# A minibinder on the dihydroorotate dehydrogenase electron transfer subunit

The starting design is a 67-residue minibinder that rests a small sheet and a long loop against the dihydroorotate dehydrogenase electron transfer subunit from Ignicoccus, or possibly one domain of it. All structures and outcomes here are computed, and none has been measured.

Target: MFNFKVKEVLRAKRLNKNTYHLYVRWDEKPPVGTFFMVWLPGFEAIPLSVSGWYRGAVRFTIQVRGPTTKALFWATKVGLMGPLGREAPPPLGKPTLVAGGIGIAPLLYMYEEWGGTLLYGGRSAKDLIPVEGAIISTDDGSKGKKGTVLDLLEEVGAKRDIYACGPPAMLKALGQMSREKDLRGYGSTETMVKCGMGICGACAISKRLLCKEPWIPLREI

Starting binder: MKLRAEDFVDPSDLDFDDLADYPIIYAELDGDYVDIDVDDLPPGRYAVAVNDDEGRPRVAGPVTVED

Co-folded model of the target and the binder:
């Protein structure tokens, strides 16, 4: 039985022109790699990855893309359904975390919980959120290395247990690299999840339902 | 401090930048007014957020808190 629980928003913090953290009361620590459906009355429910957890609060990292994400910044209460999906398989050692754009959100939680090396890419410095310890790339070279986050991965050297989240093109390239170079890891895309219950099939990718298994072996992408 | 409910707008009517850098006071709508307690707040400028009777966010401000 899936239902939304109304939960208090504790804080919203703007990170750049169009990205913010939202902190929502939640008493039980969510598993790493899970997400919630988040709902405001009058808007469609949207899937948001857990980006962190503080005692009694789940954190989301949200890019403003339309009316729902704009309104969520100002909400005093929201509906939460979750946690959804299942825990990302934990790393055998220190992971390499590969974030493209807003894909940084679930990897922030992994970074806080597992440590490792965080590679974070975007189009320009203005599109990034501040992340201490991240190795940065920008397409235009305005911050960090000029290039893509995949260029950073090549420079650092491929390691076991890569966790990647970002645009479909990035994940597709990592899937190919995983098969060609025998890299081990998992990827998650920002594919739309509609029902969150494994019924509608809108989140299907590679014979998997992302609402059930948000982290897919890279070799299968 | 009391604020009039009519001063709270739909966030869709704002640019995200207009109020988003101010700290937010979370409050409750009480009829035609929103009552906020500013006694324990540091001096400064704040946005004020409520959810309306239909659960939709509304925002007002900036509000100045004095010494």
């Amino acid at each position: 039985m899936f239902n939304f629980k109304v939960k208090e928003v504790l804080r919203a913090k703007r990170l750049n022109k169009n990205t913010y953290h939202l902190y929502v009361r939640w008493d039980e620590k969510p598993p790493v790699g899970t997400f919630f459906m988040v709902w405001l009355p009058g808007f469609e429910a949207i899937p948001l990855s857990v980006s962190g957890w503080y005692r009694g609060a789940v954190r989301f990292t949200i890019q403003v893309r339309g009316p729902t994400t704009k309104a969520l910044f100002w909400a005093t209460k929201v509906g939460l359904m979750g946690p959804l999906g299942r825990e990302a398989p934990p790393p055998l050692g220190k992971p390499t975390l590969v974030a493209g754009g807003i894909g940084i959100a679930p990897l922030l939680y992994m970074y806080e919980e597992w440590g490792g090396t965080l590679l974070y890419g975007g189009r320009s410095a203005k599109d990034l959120i501040p992340v201490e310890g991240a190795i940065i790339s920008t397409d235009d070279g305005s911050k960090g290395k000029k290039g893509t986050v995949l260029d950073l991965l090549e420079e650092v050297g491929a390691k076991r247990d890569i966790y990647a989240c970002g645009p479909p093109a990035m994940l597709k390239a990592l899937g190919q690299m995983s098969r060609e170079k025998d890299l081990r890891g998992y990827g998650s895309t920002e594919t739309m999840v509609k029902c969150g219950m494994g019924i509608c099939g809108a989140c299907a990718i590679s014979k998997r339902l992302l609402c059930k298994e948000p982290w897919i072996p890279l070799r299968e992408i | 401090m009391k604020l009039r409910a009519e001063d709270f707008v739909d966030p869709s009517d704002l640019d995200f930048d207009d109020l988003a850098d101010y700290p937010i006071i979370y409050a409750e709508l009480d009829g035609d007014y929103v009552d906020i307690d500013v006694d324990d707040l540091p001096p400064g400028r704040y946005a004020v957020a409520v959810n309306d009777d239909e659960g939709r966010p509304r925002v007002a401000g900036p509000v100045t808190v004095e010494d």

The binder's Pro11, Leu19, Ile24, Ala47, Pro57 and Val59 gather around Trp74 on a target helix. In the binder's loop, Phe16 lies among the target's Arg14, Lys17, Asn18, Tyr20, Val64 and Phe73, while Asp17 and Asp21 form salt bridges with that arginine. From the sheet, Tyr26 reaches the target's Val9 to Ala12 and Thr76, and Asn51 hydrogen-bonds to Thr76 and Lys77.

Each design is made from, and compared with, the best one so far, called the template. Changes always refer to the binder.

## The sheet and the loop beside it

Q: Following D17Y/N51L/R56L, how does predicted binding compare with the template's?

A: It is far worse, and no reliable pose emerges. The binder's loop loses a charge that paired with the target's Arg14, and leucine cannot reproduce the side-chain hydrogen bonding of Asn51. Either may matter more than the binder's Arg56, which only grazed the target.

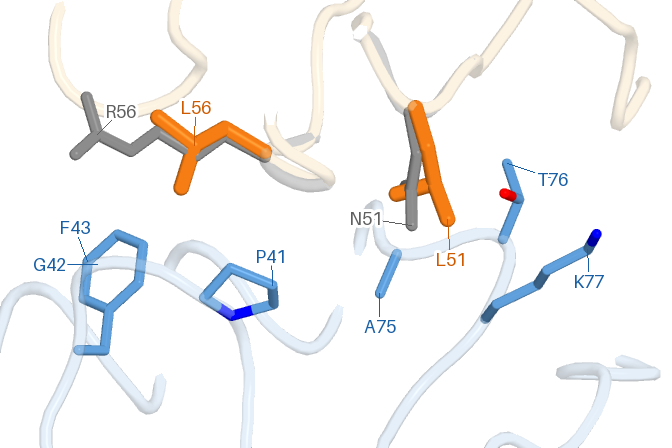
N51L/R56L laid onto the template's pose near the target's Phe43, Thr76 and Lys77, with old side chains gray, new ones orange and target residues blue. Dashes in these pictures mark polar contacts in a single prediction; the text follows the consensus of the predictions, so the two can differ.

Q: Were the binder to carry P11A/D17A/Y26F, how would it fare?

A: Likely far worse, with no dependable placement. The changes trim a contact with the target's Trp74, remove a salt bridge to its Arg14, and delete the hydroxyl that presumably bonds to its Ala12 backbone. Their shares cannot be separated.

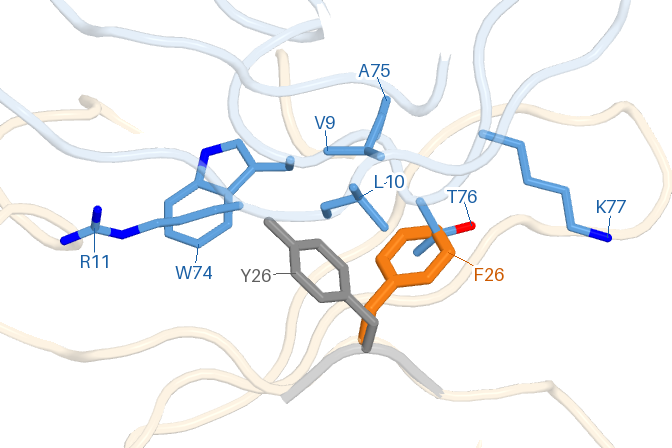
Y26F laid onto the template's pose, beside the target's Val9, Leu10, Arg11 and Thr76.

Q: Could S12L/N51Q give a tighter predicted hold?

A: Yes, the modelled hold is tighter. The binder's Ser12 hardly reached the target's Lys70, whereas Leu12 packs against Phe43, Pro67, Lys70 and Ala71 and makes a backbone hydrogen bond to Lys70. Leucine plausibly suits this largely nonpolar patch. The binder's longer Gln51 keeps the hydrogen bonds to the target's Thr76 and Lys77 and adds packing on Lys77. Both changes enter the template.

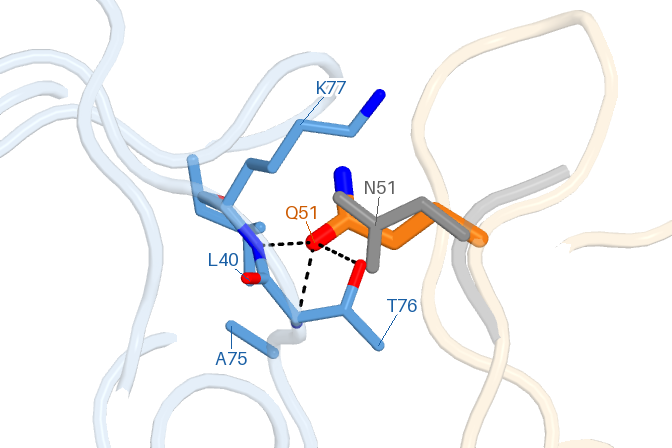
N51Q beside the target's Ala75, Thr76 and Lys77.

Q: Does D17L/A49K/R56H make a better or a worse binder in prediction?

A: A much worse one, without a trustworthy pose. The binder's Ala49 now sits against the target's Trp74, where a long, charged lysine may not fit. Leu17 also gives up the salt bridge to the target's Arg14, and His56 replaces an arginine resting on its Gly42 and Phe43.

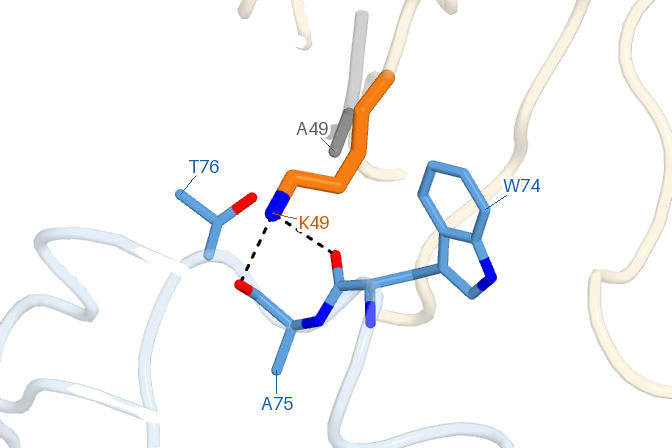
A49K by the target's Trp74, Ala75 and Thr76.

## Around the target's Arg14 and Val9

Q: Is A20S/P43A/E54K expected to improve binding, or is it a liability?

A: It improves predicted binding. Like the alanine before it, the binder's Ser20 packs on the target's Arg14 and Phe73, but it adds a hydrogen bond to the arginine. That is the most visible explanation, though it is not isolated: the binder's position 43 makes no lasting contact, and 54 only brushes the target's Pro41. All three changes join the template, where the binder's Asp17 now scarcely meets Arg14.

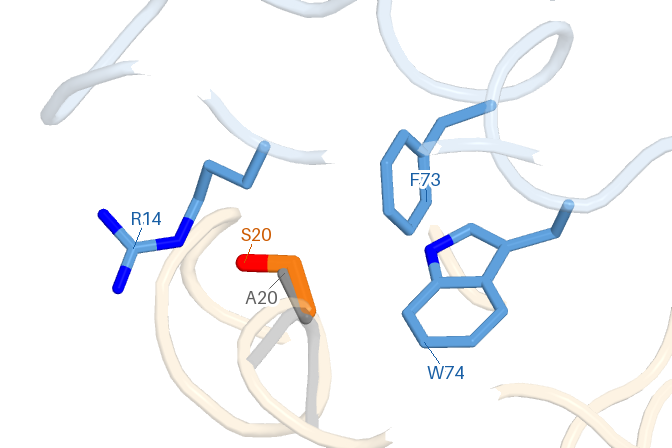
A20S with the target's Arg14, Phe73 and Trp74.

Q: What does L12I/D17E/Y26W do to computed affinity?

A: It falls sharply. The binder's Trp26 keeps the target's Val9 and Thr76 but loses Leu10, Arg11 and the bond to the Ala12 backbone. Branched Ile12 no longer packs on the target's Lys70 or Ala71. Glu17 gains a salt bridge to the target's Arg14, evidently too little to compensate.

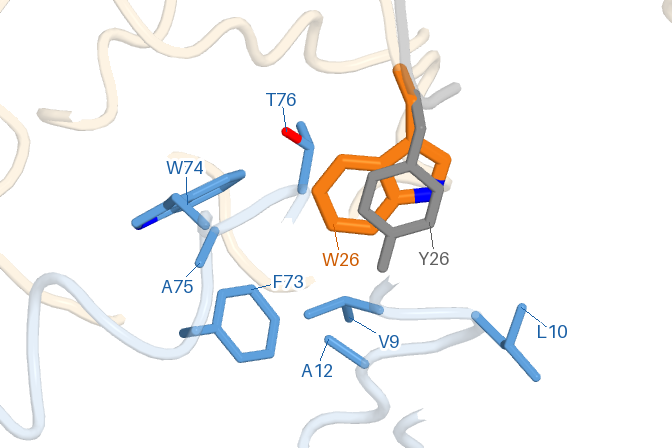
Y26W near the target's Val9, Leu10, Ala12 and Thr76.

Q: With F16V/D21K, how does modelled binding compare?

A: It is worse. The binder's small Val16 abandons the whole phenylalanine pocket and touches the target's Trp74 instead. Lys21 loses the salt bridge, as expected when a positive charge replaces the partner of the target's Arg14.

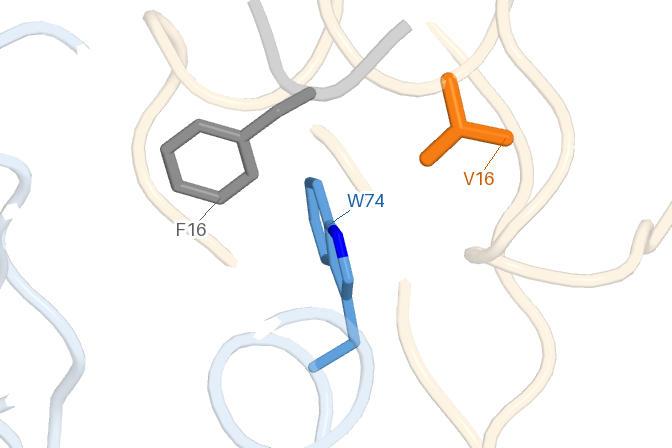
F16V by the target's Trp74, with the old binder laid onto the new pose.

Q: How would a binder carrying S20K/Y26H fare?

A: Likely worse. The binder's Lys20 loses the serine's contacts with the target's Arg14 and Phe73, perhaps repelled by the arginine. His26 hydrogen-bonds to the target's Val9 backbone instead of Ala12, and the shorter side chain no longer covers Leu10 or Arg11.

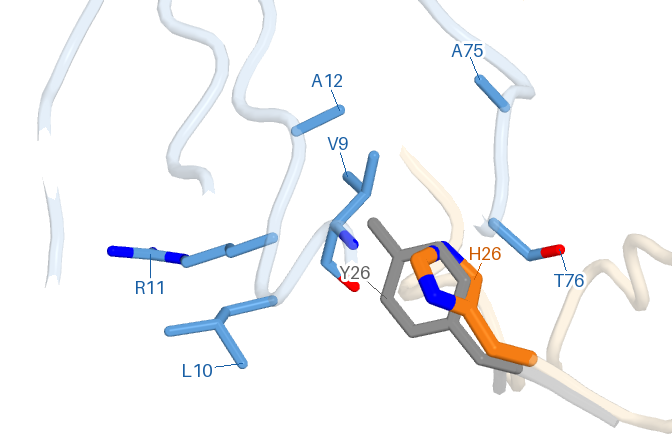
Y26H alongside the target's Val9 to Ala12 and Thr76.

## The surface around the target's Trp74

Q: Could L14M/F16M/P57E tighten the predicted hold?

A: No, it is predicted to be much looser. Although the binder's Met14 gains the target's Trp74, Met16 keeps only Phe73 from the pocket. Glu57 bonds to the target's Thr76 backbone but loses the proline's packing on Ala71 and Trp74, while the binder's Gln51 loses its bonds to Thr76. A charge seems a poor trade on this nonpolar surface.

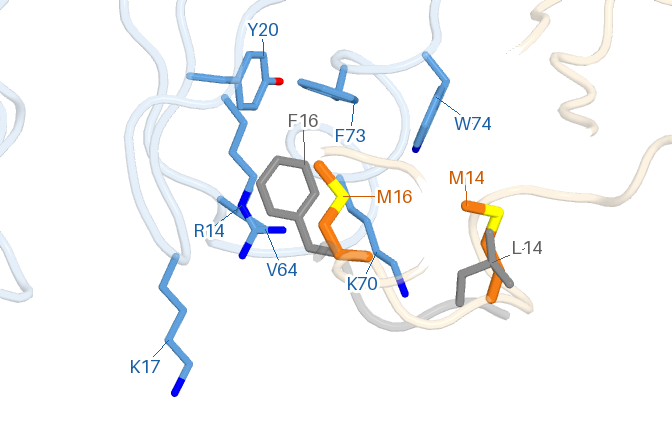
F16M and L14M with the target's Arg14, Tyr20, Phe73 and Trp74.

Q: Is the binder predicted to be better or worse with L14V/A49I/Q51Y?

A: Far worse, and its placement is uncertain. The binder's Ile49 may crowd the target's Trp74, and Tyr51 replaces the amide that suited its Thr76 and Lys77. The binder's Leu14 bonded to the target's Lys70 through the backbone, so the effect of valine there is unclear.

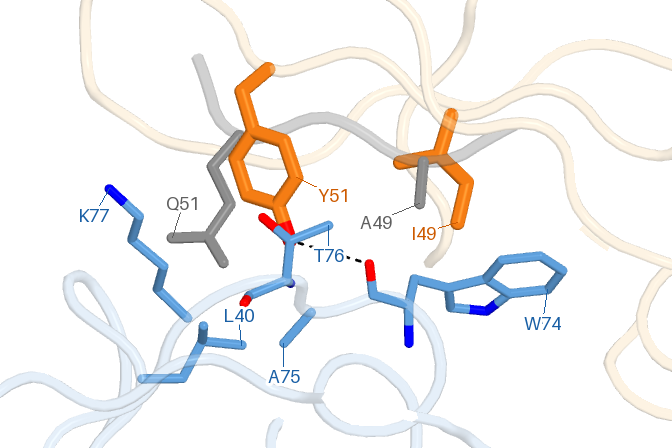
Q51Y and A49I near the target's Trp74, Thr76 and Lys77.

Q: Does D21E/A47L/V50Y help predicted binding or hurt it?

A: It hurts badly, although the changed positions keep their contacts. The binder's Glu21 still pairs with the target's Arg14, Leu47 still meets Trp74, and Tyr50 still skims Thr76. The unchanged binder residue Ser20, however, loses the target's Arg14 and Phe73. Longer side chains may shift the loop, but the contacts do not settle the cause.

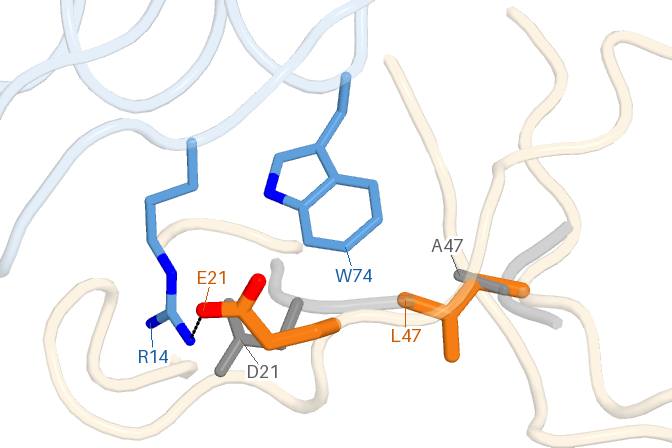
D21E and A47L with the target's Arg14 and Trp74.

Q: How does P11L/F16L/D21N affect modelled affinity?

A: It drops steeply. The binder's Leu16, like valine earlier, leaves the pocket for the target's Trp74, and neutral Asn21 cannot keep the salt bridge to Arg14. Leu11 adds the target's Ala71, but the neighboring Leu12 loses its Phe43 and Pro67 packing and the bond to Lys70, suggesting a displaced loop.

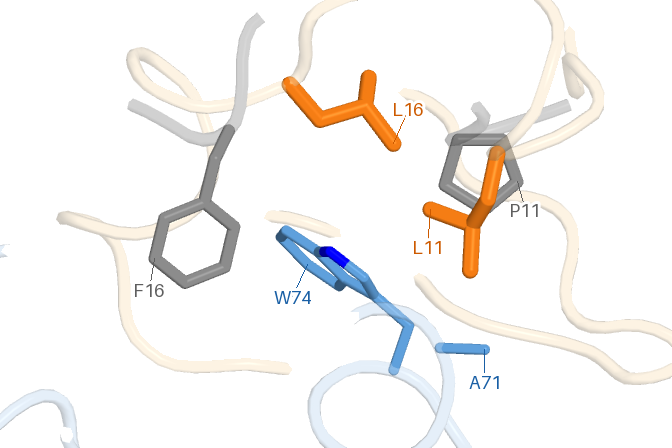
F16L and P11L by the target's Ala71 and Trp74, with the old binder laid onto the new pose.

Q: After A47L/V59D, how does predicted binding compare?

A: It is far worse, with no convincing pose. Both binder strand positions packed on the target's Trp74. Asp59 would put a charge against that ring, probably at a cost, and Leu47 adds bulk that has now appeared in two much poorer designs.

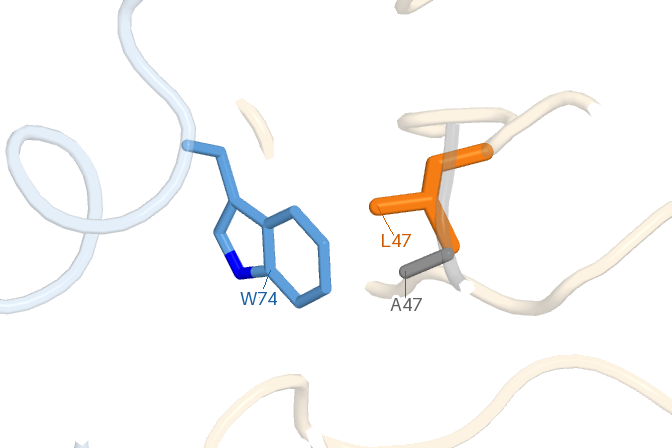
A47L next to the target's Trp74.

## The pocket by the target's Tyr20 and the interface rim

Q: Were the binder to carry F16Y/D17N/K54R, how would it do?

A: Likely worse. The binder's Tyr16 keeps most of the pocket but loses the target's Phe73, perhaps shifting to accommodate its hydroxyl. Asn17 gains a hydrogen bond to the target's Arg14 as Ser20 stops packing on it. The binder's position 54 stays peripheral.

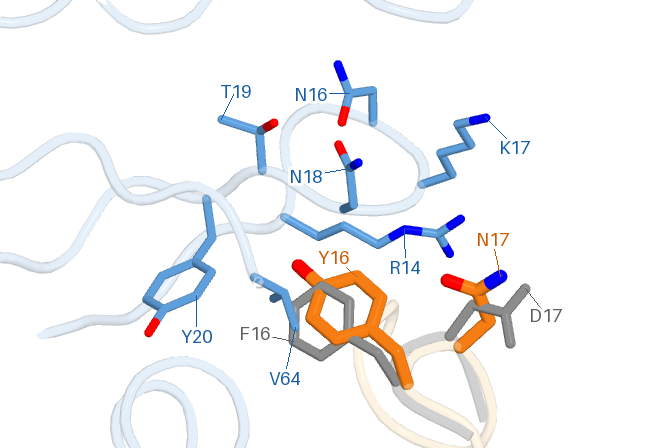
F16Y and D17N among the target's Arg14, Lys17, Asn18, Tyr20 and Val64.

Q: Could F16M/K54V strengthen the modelled hold?

A: No, the predicted hold is looser. The binder's Met16 reaches the target's Val64 and Phe73 and makes a backbone bond to Arg14, but misses Lys17, Asn18 and Tyr20. With the binder's Val54 hardly in contact, the likeliest reason is that a flexible chain fills the pocket less well than a flat ring.

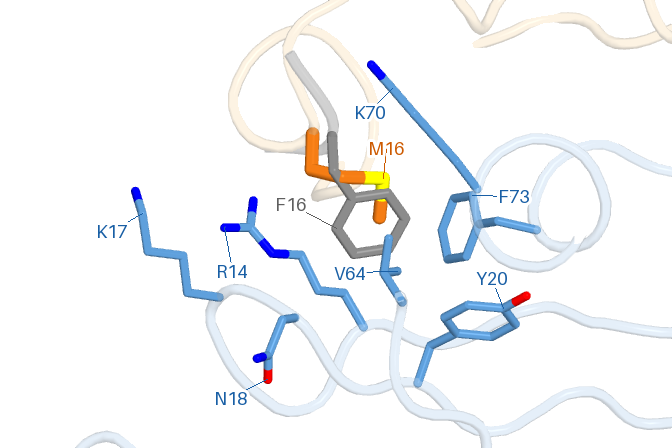
F16M with the target's Arg14, Tyr20, Val64 and Phe73.

Q: Does F16Q/Y26R yield a better or a worse predicted binder?

A: A far worse one. The binder's polar Gln16 only grazes the target's Lys17, and Asp21 loses its salt bridge. Arg26 finds backbone bonds to the target's Phe73 and Ala75 but gives up Leu10 and Ala12. The new polar contacts apparently cannot replace two fitted rings.

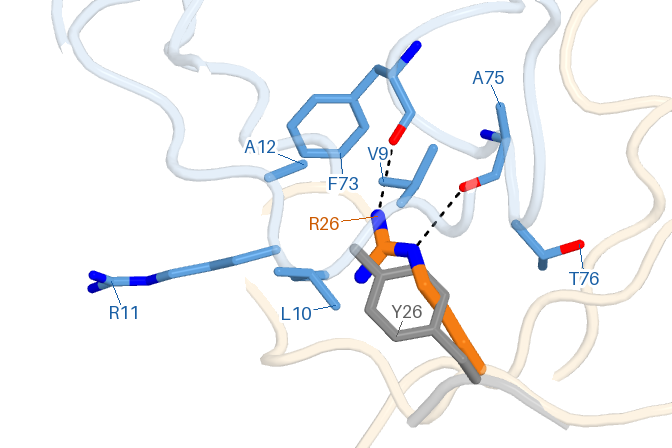
Y26R among the target's Val9, Arg11, Phe73, Ala75 and Thr76.

Q: Is D17F/R56M an asset or a liability for computed binding?

A: A liability, despite added packing: the binder's Phe17 meets the target's Arg14 and Lys17, and Met56 meets Phe43. The binder's Pro57 loses the target's Ala71, but the contacts explain little. Removing an acid near two basic target residues may contribute.

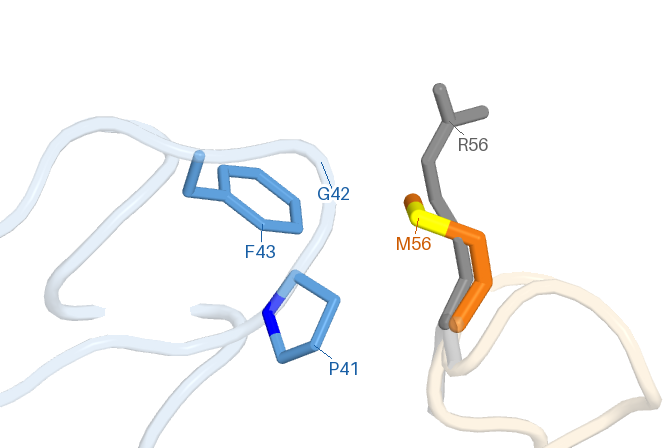
R56M beside the target's Pro41, Gly42 and Phe43.

Q: What is the effect of L19G/S20A/P57A on predicted affinity?

A: It decreases. The binder's Gly19 loses the target's Trp74, Ala20 cannot keep the serine's hydrogen bond to Arg14, and Ala57 retains Trp74 but not Leu40, Ala71 or Ala75. The smaller side chains probably leave too much uncovered.

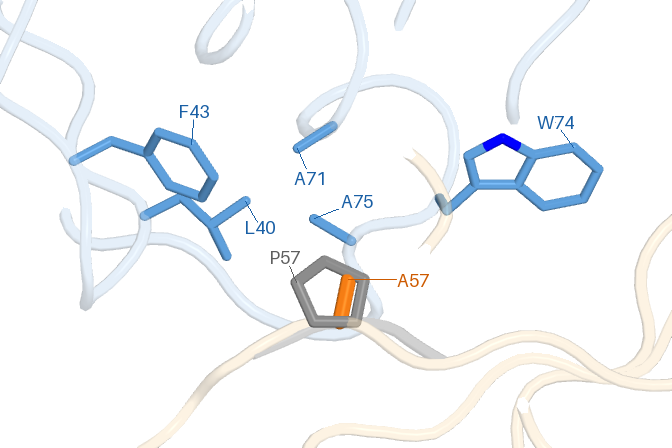
P57A with the target's Leu40, Ala71, Trp74 and Ala75.

## What the target wants

The best design carries S12L/N51Q and A20S/P43A/E54K. It is predicted to bind far better than the start, with a confidently modelled interface.

Final binder: MKLRAEDFVDPLDLDFDDLSDYPIIYAELDGDYVDIDVDDLPAGRYAVAVQDDKGRPRVAGPVTVED

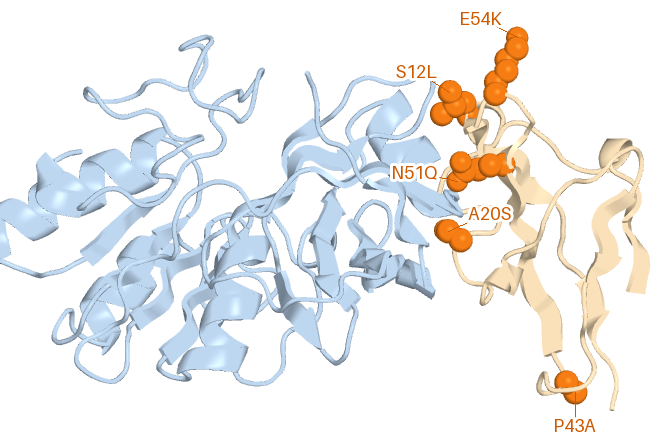
The final complex, with the target pale blue, the binder pale orange and side chains that differ from the start as orange spheres.

Because changes always came in groups, each preference is an inference. The predictions favor a close nonpolar fit around the target's Trp74, supplied by the binder's Pro11, Leu19, Ile24, Ala47, Ala49, Pro57 and Val59. They also favor leucine at binder position 12, covering the target's Phe43, Pro67 and Ala71.

Two binder rings appear to carry much of the rest. Phe16 fills the pocket between the target's Arg14, Tyr20, Val64 and Phe73, and Tyr26 combines packing with a bond to the target's Ala12 backbone. Every design replacing either is predicted to do worse.

For polar contacts, the predictions favor a small hydroxyl at binder position 20 and aspartate at 21, both facing the target's Arg14, with Asp17 kept nearby. An amide at 51, glutamine in the best design, suits the target's Thr76 and Lys77.

The modelled outcomes argue against charges beside the target's Trp74, lysines facing its Arg14, extra bulk at binder positions 47 and 49, and trimming 19 and 57. They also caution against gaining a contact at the expense of a side chain that already fits.